Scientist: The starting design is an antibody Fv against a type II toxin-antitoxin system RelE/ParE family toxin from Sporolactobacillus. How does it sit?

Target: MIISISPMAQVDLKEIKKYIESELENSEAAINTITKITKSIHRLSEFPDSGALLSSKASIQIDCRFLIVGSYFVFYRHERDHIYVLRVLYGRRDYMKILFGDSHNNS

Starting design: VH: EVQLVESGGGLVQPGGSLRLSCAASGFTISDYDINWVRQAPGKGLEWVGFIRDEAEGGTTEYSTSVKGRFTISRDNSKNTLYLQMNSLRAEDTAVYYCARTKFAPIFKFWGQGTLVTVSS VL: DIQMTQSPSSLSASVGDRVTITCRASSSINQLHWYQQKPGKAPKLLIYDASNLQSGVPSRFSGSGSGTDYTLTISSLQPEDFATYYCQQGDSTPLTFGQGTKLEIK

Colleague: Every structure and binding outcome here is predicted, and none is measured. Numbering runs sequentially along each chain; binder residues carry HC (heavy chain) or LC (light chain), and unlabelled residues are the target's. CDR-H3 lies against a helix, with HC F103 on E15, I16 and Y19, while HC A104 and HC P105 reach Y90. HC R100 and HC K108 form salt bridges with E23 and E25. HC F50 and HC E56 meet R92 and R93 in a loop, and the light chain touches L24, S71 and Y90.

Scientist: What does the replacement LC D91→E do?

Colleague: Predicted affinity is essentially unchanged. Either acid only grazes R92, so the extra length adds nothing, and the starting design stays.

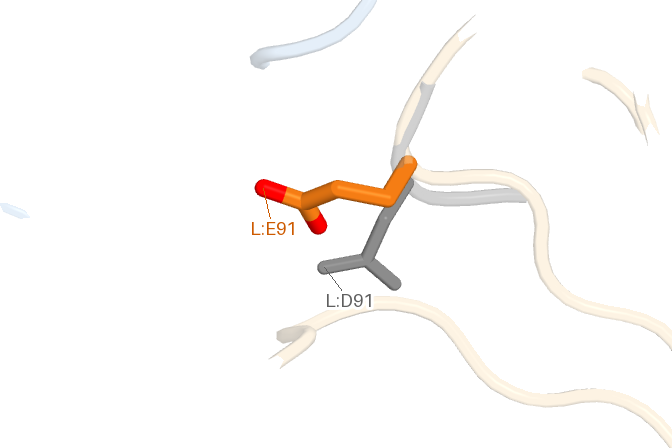
LC D91→E, with no target residue near enough to draw; close-ups show old side chains in gray, new ones in orange and target residues in blue. Only one of the repeated predictions is pictured each time, with dashes for its possible hydrogen bonds; the discussion ignores those that don't recur across predictions.

Scientist: What about HC F50→Y with LC D91→F?

Colleague: That is predicted to strengthen binding, and both are kept. LC F91 packs against F73 and R92, with a backbone hydrogen bond to R92, and LC N30 gains hydrogen bonds to G70 and S71. HC Y50 gives up the old contact with R92. An aromatic ring plausibly suits this partly nonpolar surface, though the two replacements aren't separated.

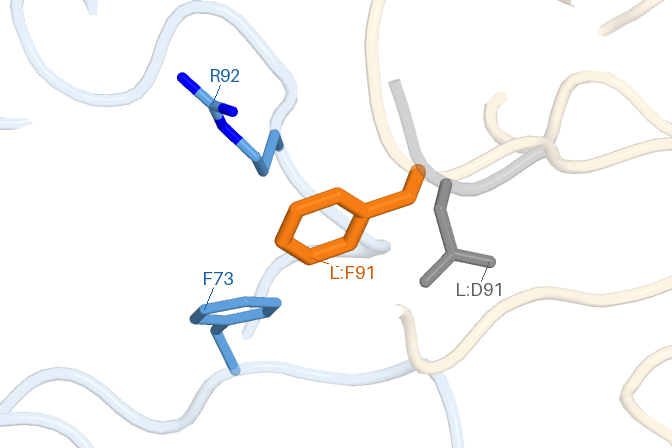
LC D91→F with target F73 and R92.

Scientist: And HC R100→E with HC F109→L?

Colleague: The design comes out behind the best design so far in the prediction. The salt bridge to E23 gives way to two neighbouring negative charges, and the leucine loses the ring's contact with E23. HC Y32 picks up that glutamate, apparently without making up the loss.

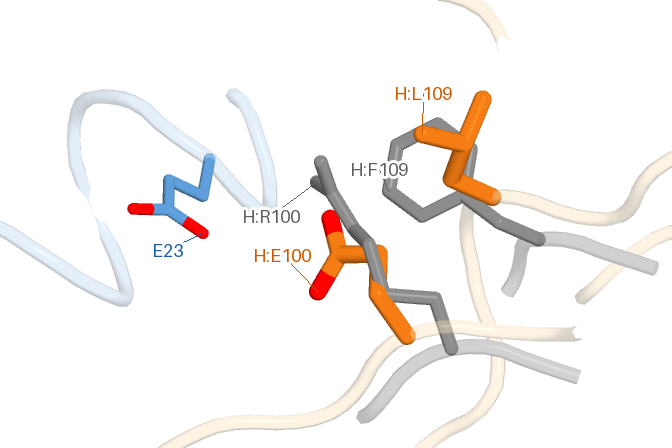
HC R100→E and HC F109→L around target E23.

Scientist: How does HC E56→I with LC F91→Y fare?

Colleague: It is predicted to be harmless but no better, so neither is kept. The tyrosine repeats the phenylalanine's contacts. The isoleucine gives up a salt bridge to R93, which suggests that bridge is dispensable, although HC F103 gains a hydrogen bond there.

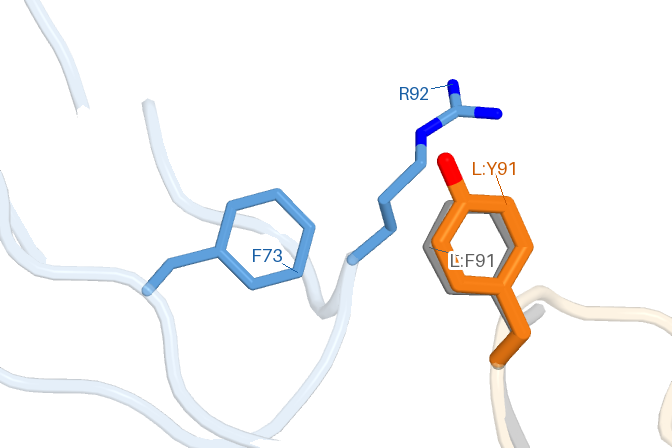
LC F91→Y beside target F73 and R92.

Scientist: What happens with HC R100→G alone?

Colleague: Predicted affinity falls sharply, and no reliable binding arrangement emerges. Glycine cannot form the salt bridge to E23 and may also loosen CDR-H3. This design isolates the arginine's importance, whether through charge, loop support or both.

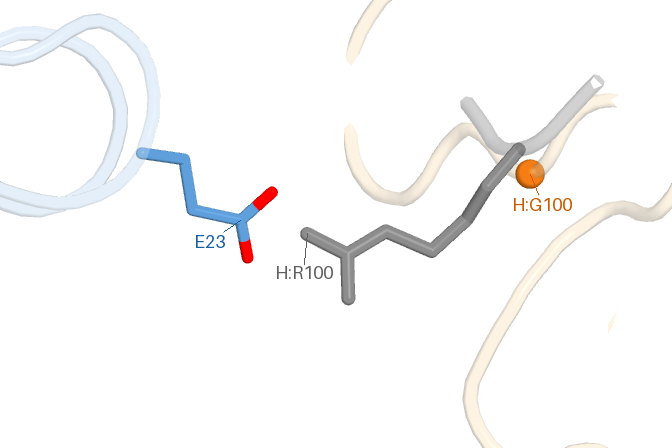
HC R100→G near target E23.

Scientist: Take HC P105→V with LC D49→P.

Colleague: These are predicted to be very harmful, leaving the Fv's placement uncertain. HC P105 normally rests on Y90, and LC D49 hydrogen-bonds to S71 and Y90. A proline side chain cannot make those bonds, and removing one proline while adding another could reshape both loops.

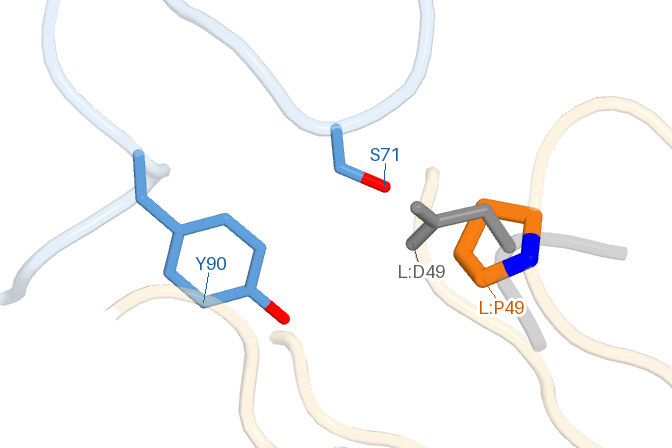
LC D49→P with target S71 and Y90.

Scientist: What about HC D33→N, in CDR-H1?

Colleague: Predicted affinity rises, making this the best design so far. Neither residue touches the target consistently, though LC D49 now packs against Y90. Removing a negative charge may help indirectly, but the contacts don't establish why.

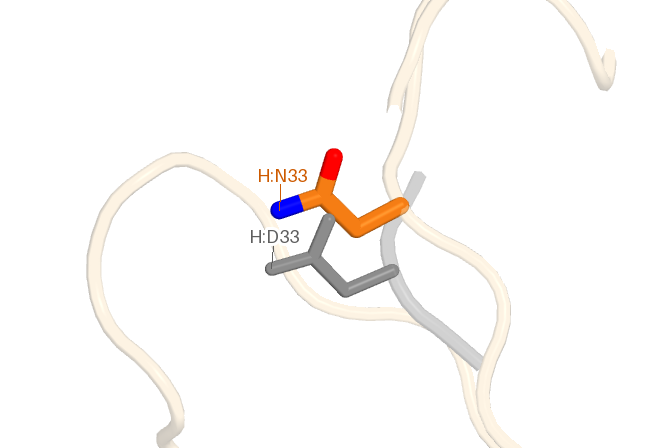
HC D33→N, with no target residue within drawing range.

Scientist: And LC Q54→L with LC F91→D?

Colleague: They are predicted to weaken binding greatly. The leucine trades a hydrogen bond to the L24 backbone for packing. The aspartate forms a salt bridge with R92 but loses the ring's packing on F73 and R92, and hydrogen bonds to G70 and Y90 disappear elsewhere. Pairing charges seems a poor substitute for covering this surface, though the leucine may share responsibility.

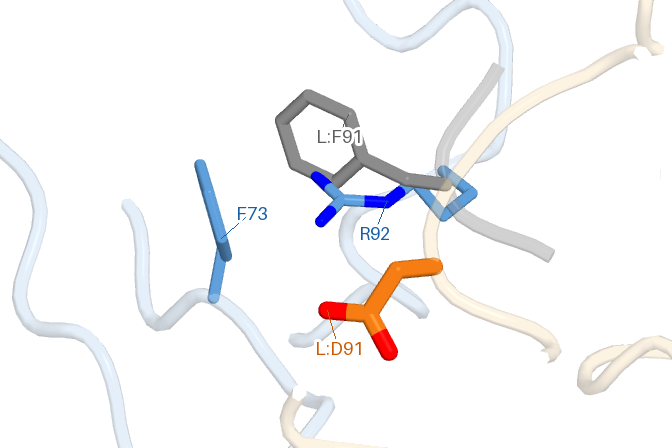
LC F91→D next to target F73 and R92.

Scientist: What comes of HC A104→L with HC K108→Q?

Colleague: The design comes out far behind in the prediction, without a dependable bound structure. The alanine fits against Y19 and Y90, where leucine may be too bulky. Glutamine lacks the charge for the lysine's salt bridge to E25. Either could be responsible.

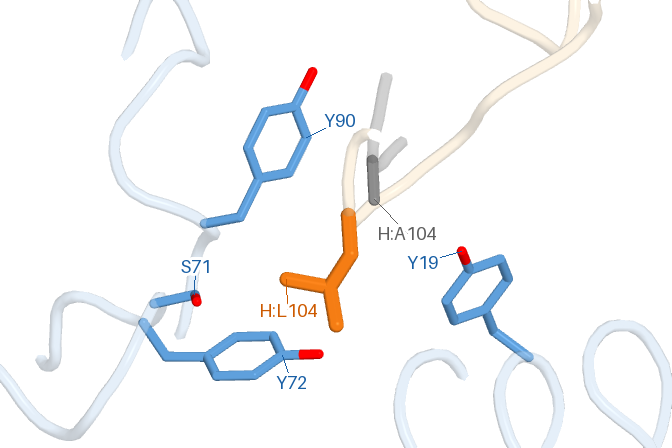
HC A104→L among target Y19, S71, Y72 and Y90.

Scientist: How about HC E56→D with HC K102→D?

Colleague: Predicted affinity drops steeply. HC D102 still lies on Y19 but brings a negative charge close to E23, and HC F103 loses contact with E15. HC position 56 hardly engages the target with either acid, so repulsion at the helix is the likelier cause.

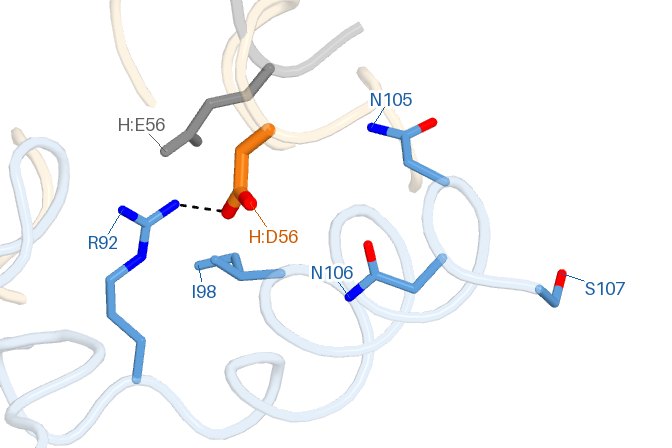
HC E56→D with target R92, I98, N105, N106 and S107.

Scientist: Suppose we take HC P105→A with LC D49→E.

Colleague: That is predicted to weaken binding severely. Alanine only brushes Y90, and the longer glutamate touches S71 without the aspartate's hydrogen bonds to S71 and Y90. LC Q31 gains a hydrogen bond to Y90 while LC H33 loses one. The fit around this tyrosine seems to demand precise geometry.

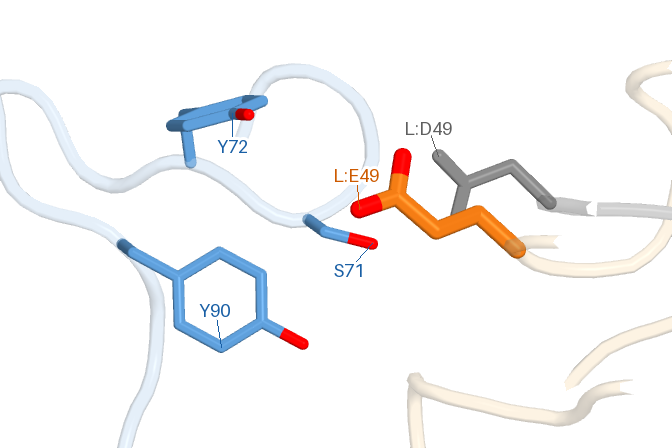
LC D49→E beside target S71, Y72 and Y90.

Scientist: What do HC G57→E and LC Y48→N do?

Colleague: They are predicted to be harmful. HC position 57 has no lasting target contact either way. The framework tyrosine covers L24, which the small, polar asparagine scarcely reaches, and HC K108 shifts its hydrogen bond from E23 to L24. Lost hydrophobic packing is a reasonable explanation.

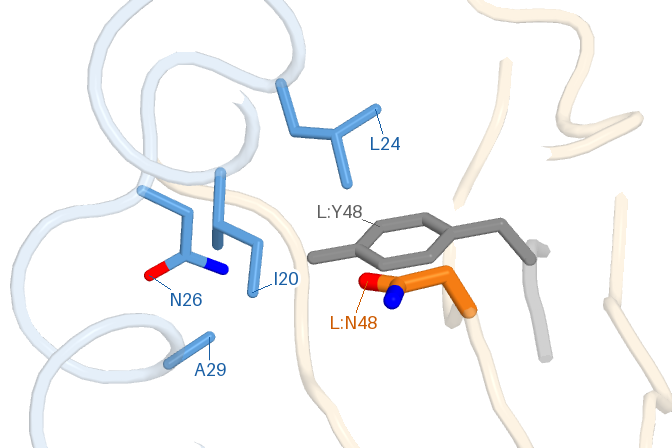
LC Y48→N with target I20, L24, N26 and A29.

Scientist: And HC R52→Y with HC F103→I?

Colleague: This design comes out ahead in the prediction, and both are carried forward. Where the arginine only skims D94, HC Y52 packs against R92 and hydrogen-bonds to it, perhaps also easing repulsion between arginines. HC I103 keeps E15, I16 and Y19 while letting go of Y90. LC Q31 and LC F91 gain hydrogen bonds to the backbone of G91 and R93, respectively. The credit can't be divided.

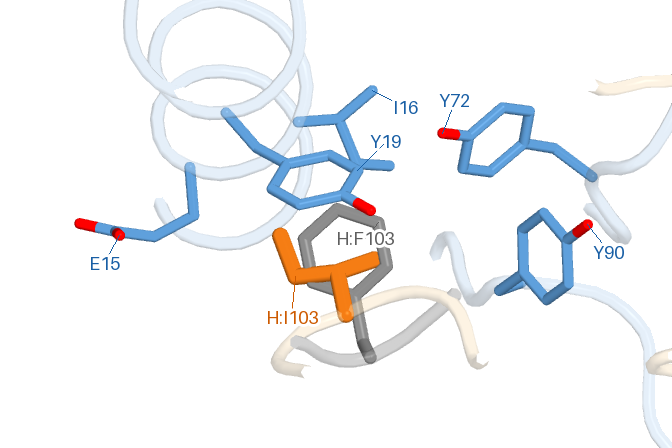
HC F103→I among target E15, I16, Y19, Y72 and Y90.

Scientist: What about HC K102→I with HC I106→E?

Colleague: Predicted affinity falls a long way, with no trustworthy placement. The lysine lies on Y19, and HC I106 lightly touches Y19 and L24. The pair removes a positive charge and adds a negative one near an acidic stretch, which probably works against it.

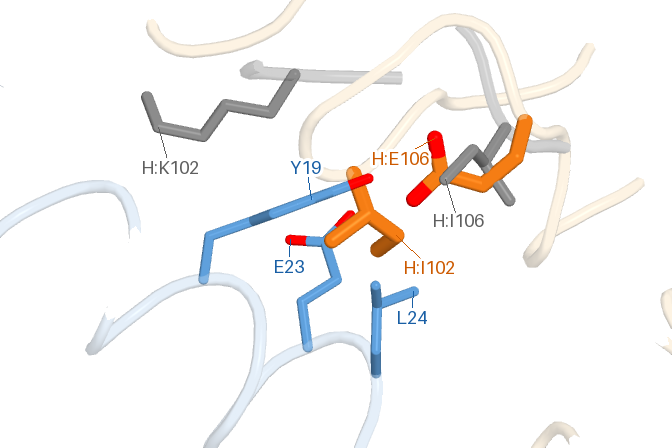
HC K102→I and HC I106→E laid onto the earlier design's pose, with target Y19, E23 and L24.

Scientist: How do HC Y52→W and HC A104→W fare?

Colleague: They are predicted to be very harmful. HC W52 loses the tyrosine's hold on R92. HC W104 reaches I16 as well as Y19 and Y90, but HC I103 loses its packing on the helix. The large ring appears to displace its neighbour, which fits the concern about leucine here.

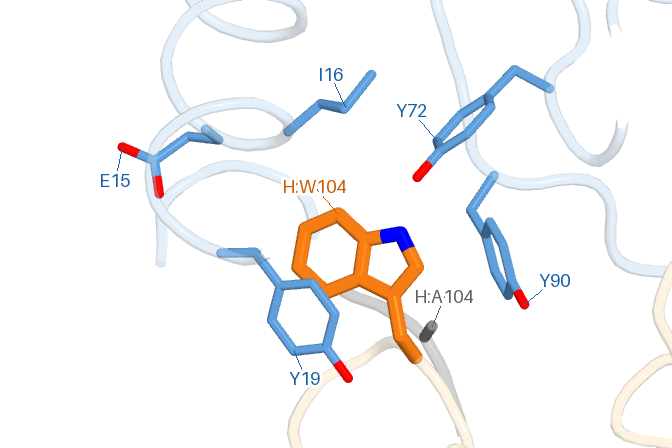
HC A104→W with target E15, I16, Y19, Y72 and Y90.

Scientist: And LC L53→I with LC S92→N?

Colleague: Those are predicted to weaken binding. Their own contacts persist, a glancing one with N26 and packing on R93, respectively. However, HC Y52, LC Q31 and LC F91 lose hydrogen bonds to the G91–R93 stretch, so even modest replacements may disturb that fit.

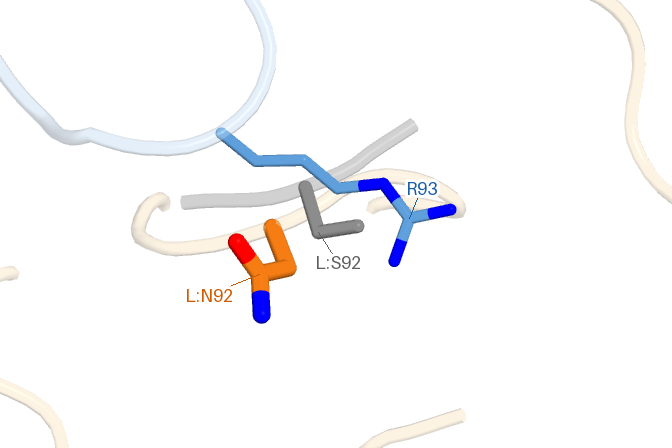
LC S92→N beside target R93.

Scientist: What happens with HC Y32→S and LC S55→M?

Colleague: The design comes out about level in the prediction and isn't adopted. The serine drops a faint contact with E23, while the methionine packs against E25 and HC K102 against E23. These positions appear tolerant.

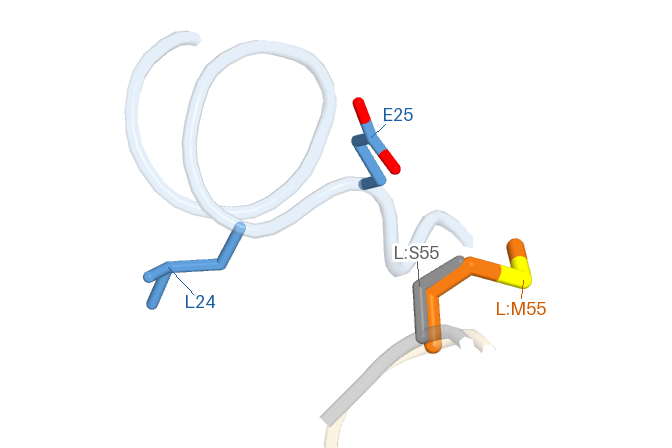
LC S55→M near target L24 and E25.

Scientist: What about LC N30→L with LC L95→K?

Colleague: They are predicted to be helpful, and both stay. LC L30 exchanges a backbone hydrogen bond to S71 for packing on I68, S71 and F73, a largely nonpolar patch that suits leucine. LC K95 hydrogen-bonds to the backbone of the terminal S107, where the old leucine makes no regular target contact. HC Y50 and HC E56 also engage that tail, while hydrogen bonds from HC Y52 to R92 and LC H33 to Y90 are lost. Either replacement could drive the gain.

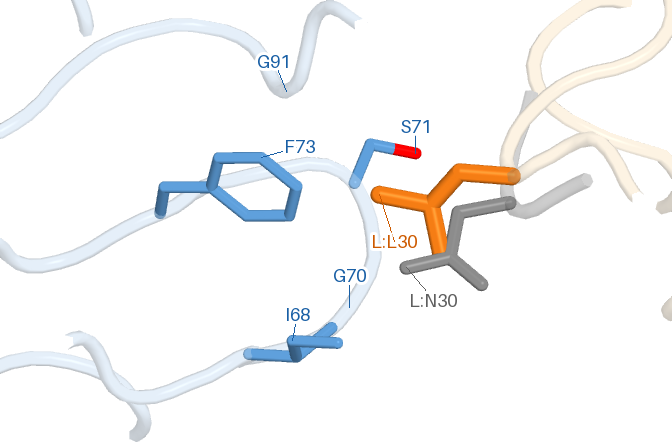
LC N30→L among target I68, G70, S71, F73 and G91.

Scientist: Which design is best overall?

Colleague: That last one, which comes out far ahead of the start in the prediction, with a confidently modelled interface. It carries HC D33→N, HC F50→Y, HC R52→Y, HC F103→I, LC N30→L, LC D91→F and LC L95→K.

Final design: VH: EVQLVESGGGLVQPGGSLRLSCAASGFTISDYNINWVRQAPGKGLEWVGYIYDEAEGGTTEYSTSVKGRFTISRDNSKNTLYLQMNSLRAEDTAVYYCARTKIAPIFKFWGQGTLVTVSS VL: DIQMTQSPSSLSASVGDRVTITCRASSSILQLHWYQQKPGKAPKLLIYDASNLQSGVPSRFSGSGSGTDYTLTISSLQPEDFATYYCQQGFSTPKTFGQGTKLEIK

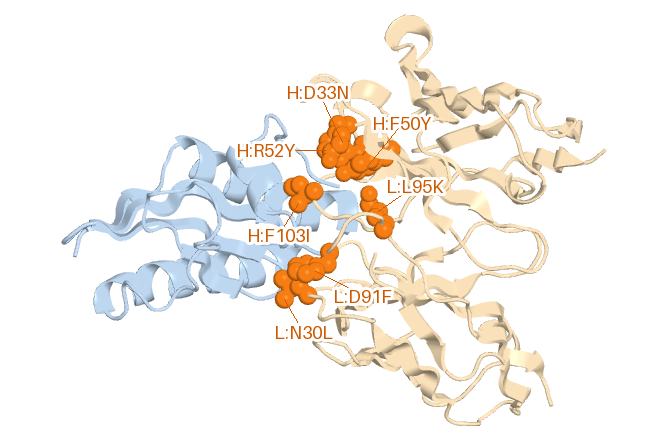
The whole final complex, with the target pale blue, the binder pale orange and side chains differing from the start as orange spheres.

Scientist: So what does this target want from a binder?

Colleague: The predictions favor positive charge facing E23 and E25, most clearly HC R100, along with HC K108 and nearby HC K102. Against the helix and Y90, they favor hydrophobic HC I103, small HC A104 and rigid HC P105, with LC D49 hydrogen-bonding to S71 and Y90. Elsewhere they favor packing: an aromatic at LC 91 along G91–R93, leucine at LC 30 on I68 and F73, and LC Y48 over L24. Neutral HC N33 is preferred to aspartate, and LC K95 may help hold the tail, though terminal contacts deserve caution because tails are often flexible.

Most of these preferences are inferred from paired replacements. With that limit, the predictions argue against acids near E23, bulk at HC 104, disturbing the residues around Y90, and giving up aromatic packing for a salt bridge to R92.